User: What is the target, and where is its site?

Expert: It is a winged helix-turn-helix domain-containing protein from Oscillospiraceae, possibly just one domain of it. The site is mostly helical, with neighboring loop and strand residues.

User: Here is the target: YLPDLLTFGAVTLNRSTYQLLYQGRDQALSGKEFQLLEMMMQAPGSIIPTERFITHLWGWDTNVDTSVVWVHISNLRKKIAALGAPLEIRFVRNAGYVLEDKA

And here is the starting nanobody: QVQLQESGGGLVQAGGSLRLSCAASGTISSINIGGWYRQAPGKEREFVAAISSSGGTNYADSVKGRFTISRDNAKNTVYLQMNSLKPEDTAVYYCAVLVYDLDYGDDRDYWGQGTQVTVSS

How do they meet?

Expert: All structures and changes in binding here are predictions, not measurements. Numbering runs sequentially along each chain, without an antibody scheme. The binder's I33, A50, A96, L98 and D109 surround the target's W70, while its framework meets the target's V71 and K78. Edits are always to the binder, and each variant is made from, and compared with, the best design so far.

User: What does L98D in CDR3 do?

Expert: It ranks far worse. Leucine lies against the target's W70 and F91, and aspartate leaves no reliable predicted complex. A charge is probably costly to bury against those rings.

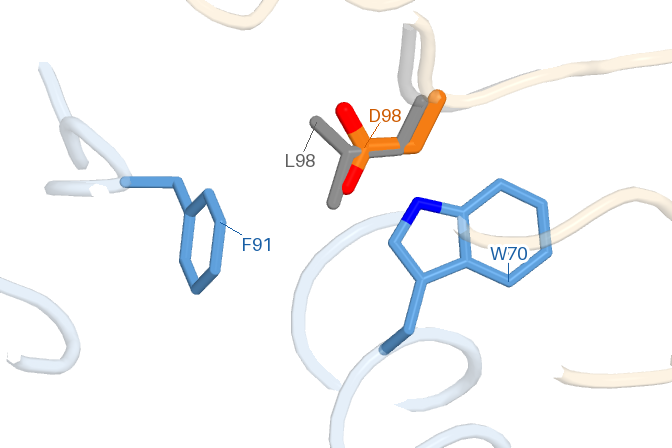
L98D by the target's W70 and F91, with the old side chain gray, the new one orange and target residues blue. Here and below, any dashes link polar atoms that lie close in one sampled model; the text goes by what most predictions agree on, which may be fewer bonds.

User: And I33D in CDR1?

Expert: This ranks better and is carried forward. Isoleucine touches the target's S67 and W70; aspartate keeps only W70. Nearby, the binder's S30 gains a backbone hydrogen bond to the target's R93, and N32 meets the target's F91, though R45 and Y100 lose packing. CDR1 may be settling differently.

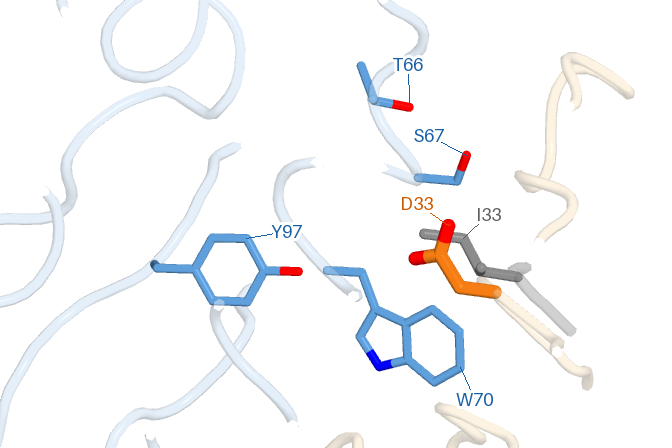
I33D with the target's S67 and W70.

User: What about D33E, G56M, L98T and Y100V together?

Expert: The variant ranks far lower, with no dependable placement on the target. The binder's D33 and L98 both touch the target's W70, whereas G56 and Y100 only graze the site. Disturbing the W70 contacts is a plausible cause, but no single edit can be blamed.

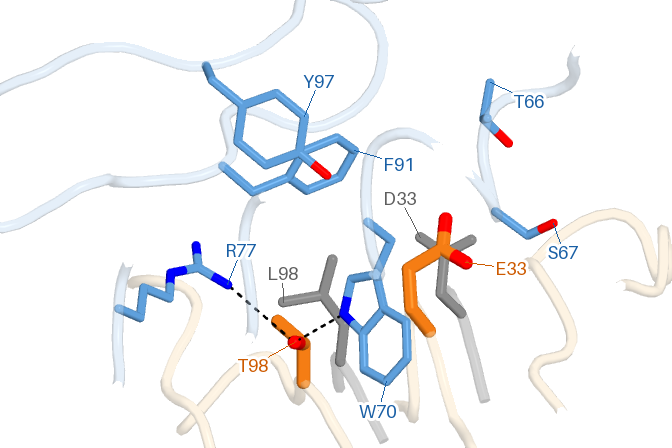
L98T and D33E near the target's W70 and F91.

User: How does A96V in CDR3 fare?

Expert: It is computed to be favorable and joins D33 in the best design so far. Both side chains touch the target's W70, but valine's extra methyl groups probably fill the space better. The binder's Y37 also gains packing and a hydrogen bond with the target's N75.

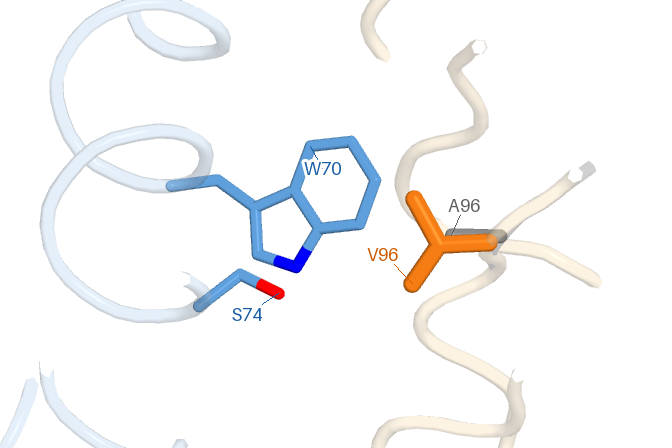
A96V beside the target's W70 and S74.

User: And N58S in CDR2?

Expert: That ranks worse. Serine keeps the contact with the target's V68 but loses asparagine's hydrogen bond to S67, perhaps for lack of reach. The binder's A50 also leaves the target's W70, and R45 replaces Y37 in hydrogen bonding to the target's N75.

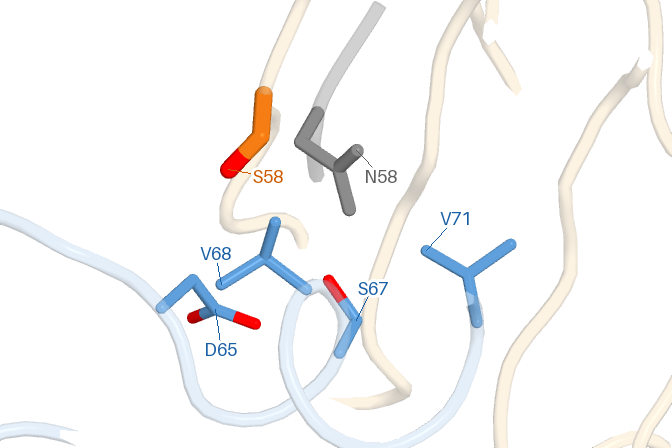
N58S with the target's S67 and V68.

User: What happens with G35K in CDR1?

Expert: It is computed to be strongly unfavorable. Glycine just brushes the target's W70, and lysine yields no credible complex. There is probably no room for a long, charged side chain.

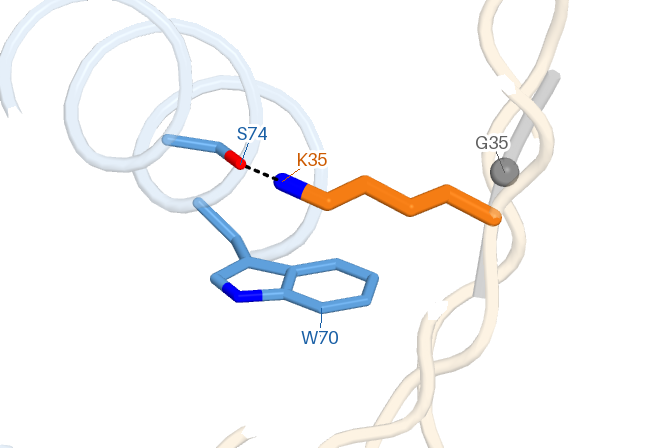
G35K near the target's W70 and S74.

User: What about going back with D33I?

Expert: The reversal ranks far worse. Isoleucine regains the target's S67 alongside W70, but the binder's S30 and N32 lose the target's R93 and F91. New contacts elsewhere, including a salt bridge from the binder's E44 to the target's K78, apparently do not compensate.

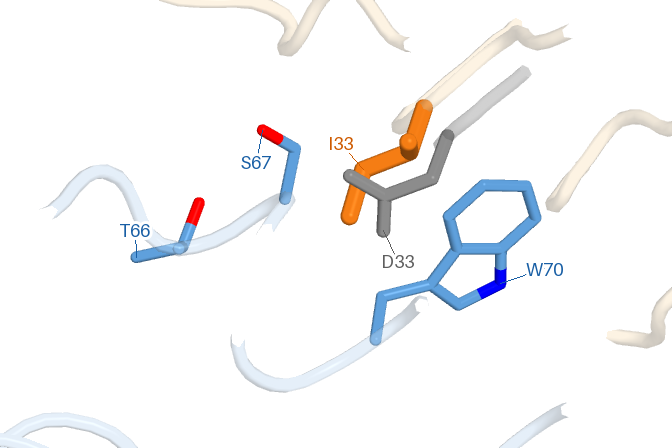
D33I beside the target's S67 and W70.

User: How about L98W?

Expert: It ranks far lower. Leucine's contacts with the target's W70 and F91 give way to an unresolved binding position. Since aspartate also fares badly here, the spot seems to need both nonpolar character and moderate size.

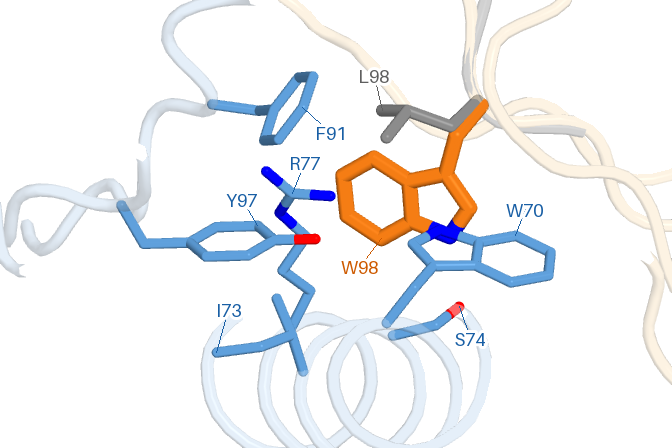
L98W by the target's W70 and F91, with the variant laid onto the earlier design's pose.

User: And D33N?

Expert: This is computed to be strongly unfavorable. Asparagine touches the target's S67 as well as W70, but the binder's S30 and N32 again lose the target's R93 and F91. Asparagine is nearly aspartate's shape, so the negative charge likely matters, although D33 shows no salt bridge.

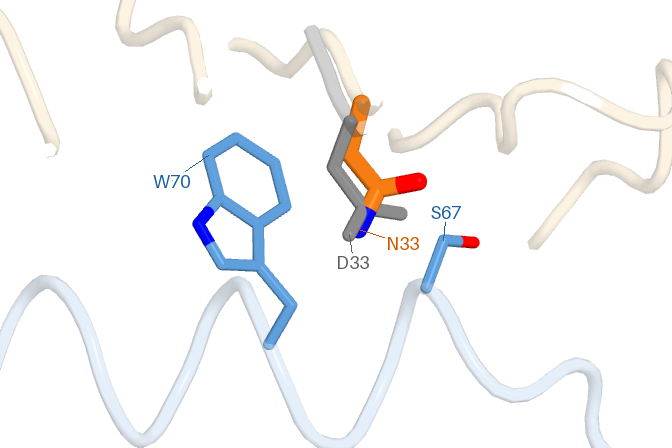
D33N with the target's S67 and W70.

User: What does Y100W in CDR3 do?

Expert: The variant ranks lower. Tyrosine hardly reaches the target's R93, while tryptophan rests against it. Aromatic rings often pair well with arginine, so the contacts do not explain this result.

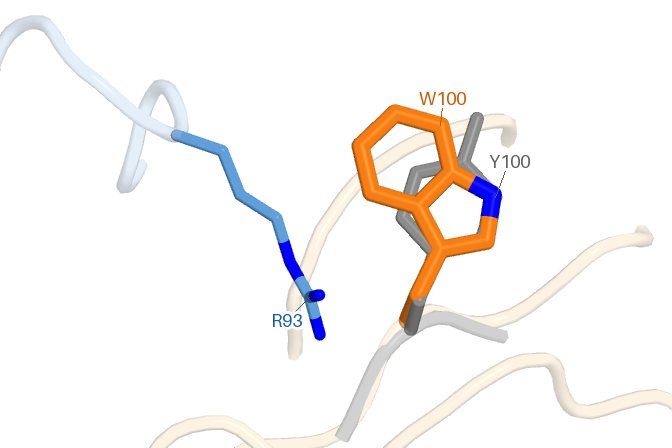
Y100W next to the target's R93.

User: What about S52D in CDR2?

Expert: It ranks far worse. Serine hydrogen bonds to the target's D65 and touches S67; with aspartate, no trustworthy complex emerges. Repulsion from D65 is a likely reason.

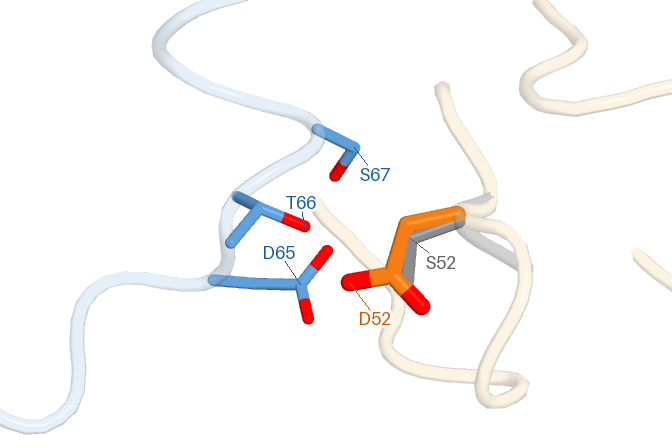
S52D near the target's D65 and S67, with the variant laid onto the earlier design's pose.

User: And S52H, N58F, V97M and Y100W together?

Expert: The set ranks far lower. H52 trades the hydrogen bond to the target's D65 for one to T66, and F58 keeps the target's V68 but loses the bond to S67. M97, like valine, only skims the target's W70, and W100 again meets R93. The lost CDR2 bonds may contribute, though Y100W is also unfavorable alone.

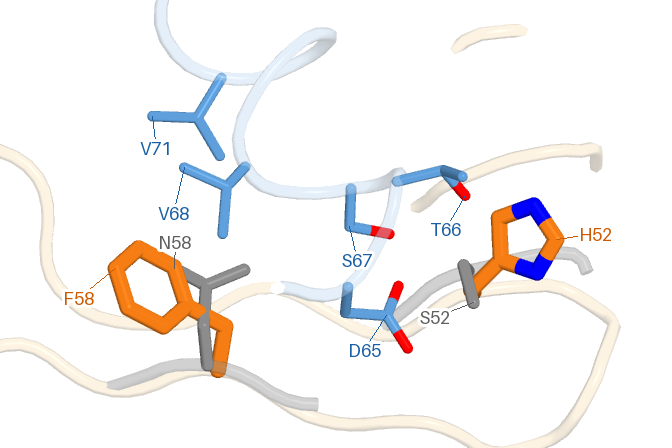
S52H and N58F with the target's D65, T66, S67 and V68.

User: How does N32H in CDR1 fare?

Expert: It ranks about the same and is not kept. Histidine retains the target's F91 and adds R93, and the binder's R108 gains a salt bridge to the target's E88. These extra contacts bring no clear predicted benefit.

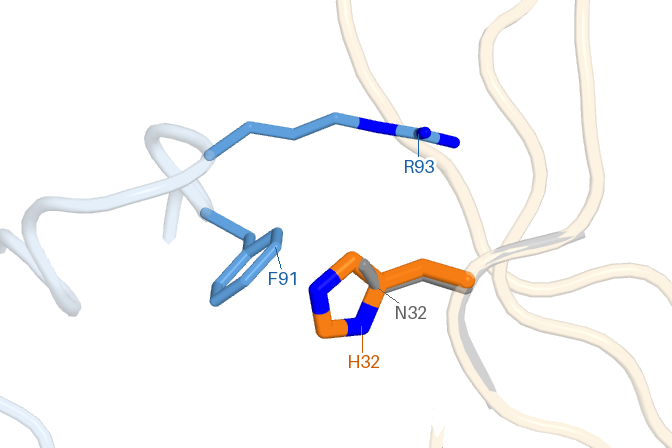
N32H beside the target's F91 and R93.

User: What about S52G, G56N, N58S and D107E?

Expert: Together they rank higher, and all four are carried forward. G52 gives up the hydrogen bond to the target's D65, while N56, replacing a glycine that hardly reached it, now bonds to and lies against that residue. S58 loses the bond to the target's S67, and E107 loses the salt bridge to R93. The binder's S30 and N32 also release the target's R93 and F91, while Y37 and R45 gain contacts with the target's V71 and N75.

The grip seems to shift toward the helix and D65. No edit can take sole credit, and N58S alone ranks worse, so context appears to matter.

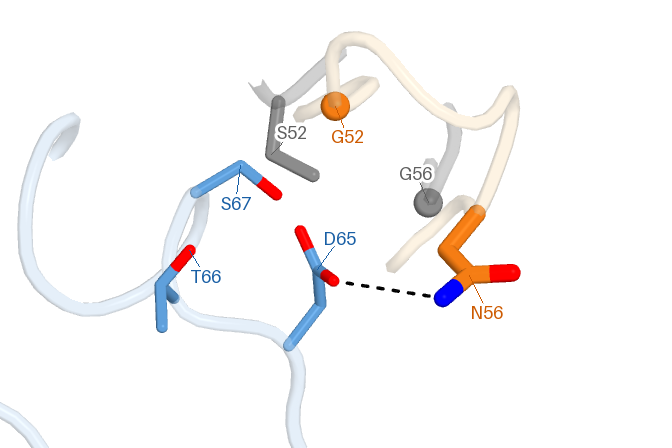
S52G and G56N with the target's D65 and S67.

User: And D33I, G52S, L98N and D109E?

Expert: This combination is computed to be strongly unfavorable, with no convincing docked arrangement. The binder's D33, L98 and D109 all contact the target's W70, and D109 also hydrogen bonds to the target's S74 and pairs with R77. G52 makes little contact. A polar residue at 98 or a longer acid at 109 could disrupt that cluster, and D33I is already unfavorable in an earlier design.

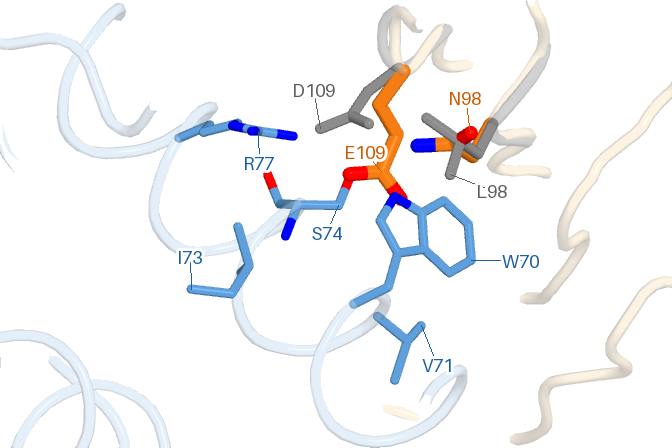
D109E and L98N near the target's W70, S74 and R77, with the variant laid onto the earlier design's pose.

User: How about D33E, L98V, D106N and D109Y?

Expert: The variant ranks far worse, and its position on the target is uncertain. The binder's D106 has no steady contact, but the other three edits alter neighbors of the target's W70. Tyrosine also cannot replace the salt bridge to the target's R77. Their separate effects are unknown.

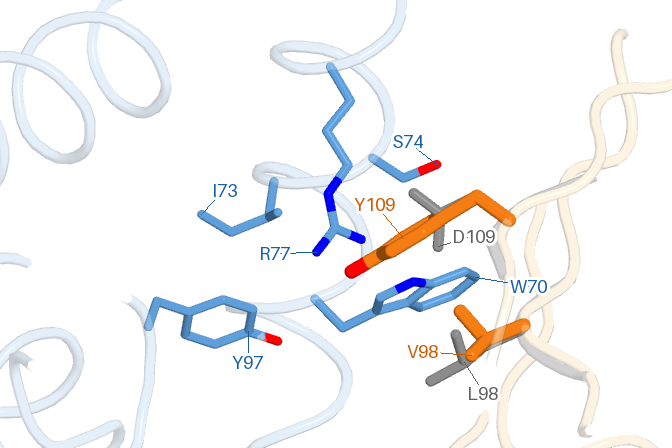
D109Y and L98V by the target's W70 and R77, with the variant laid onto the earlier design's pose.

User: What happens with D33W, G52S, V96L and D109Y?

Expert: They rank far lower and give no reliable complex. Three residues touching the target's W70 grow at once, two losing their charge, while serine returns near the target's D65. Crowding and loss of the R77 salt bridge are plausible causes.

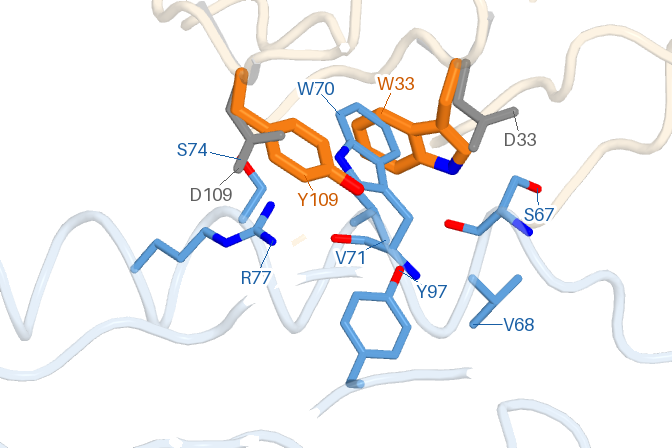
D109Y and D33W around the target's W70 and R77, with the variant laid onto the earlier design's pose.

User: And V96A?

Expert: It ranks far worse. Alanine still touches the target's W70, and the binder's D109 adds packing with the target's R77. The contacts say little, but the result agrees with valine filling this space better.

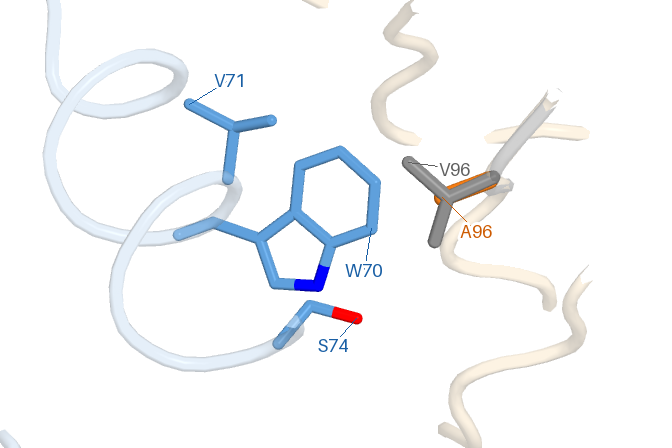
V96A beside the target's W70 and S74.

User: What does G34V in CDR1 do?

Expert: It is computed to be strongly unfavorable. Glycine only grazes the target's W70, and valine leaves no dependable complex. A branched side chain may crowd the ring or strain the binder's backbone.

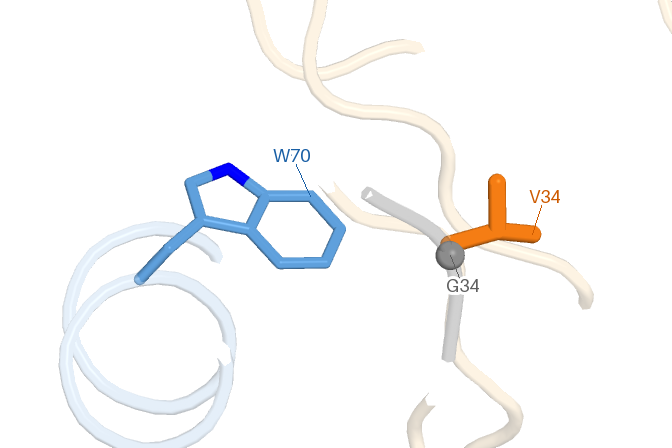
G34V near the target's W70, with the variant laid onto the earlier design's pose.

User: Which design is best overall, and what does this target want?

Expert: The best carries I33D, S52G, G56N, N58S, A96V and D107E. It ranks far better than the start, with a confidently predicted interface.

Its sequence is: QVQLQESGGGLVQAGGSLRLSCAASGTISSINDGGWYRQAPGKEREFVAAIGSSGNTSYADSVKGRFTISRDNAKNTVYLQMNSLKPEDTAVYYCVVLVYDLDYGDERDYWGQGTQVTVSS

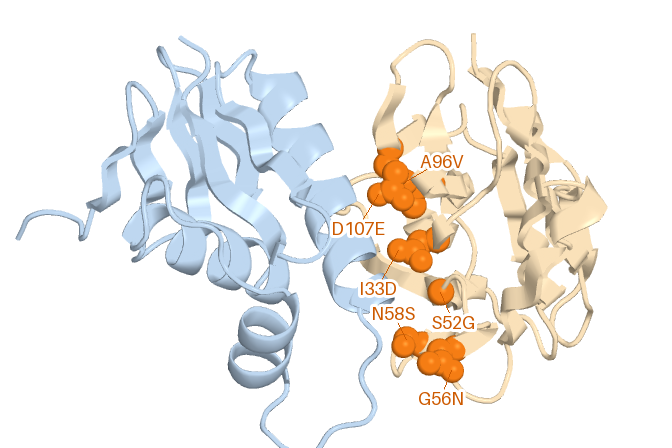
The final complex, with the target pale blue, the binder pale orange and side chains that differ from the start as orange spheres.

The predictions favor a close fit around the target's W70: aspartate at binder position 33, valine at 96, leucine at 98, and glycines at 34 and 35. The binder's D109 links the target's W70, S74 and R77, though it is never edited alone. The target's D65 is met by a neutral hydrogen bond donor, N56 in the final design. Framework residues Y37, R45, F47 and W111, all unedited, cover the target's helix from V71 to K78.

The predictions disfavor charge or great bulk at binder position 98, isoleucine or asparagine at 33, shrinking 96, valine at 34, lysine at 35, and an acid at 52 facing the target's D65. Extra packing against the target's R93 brings no computed gain.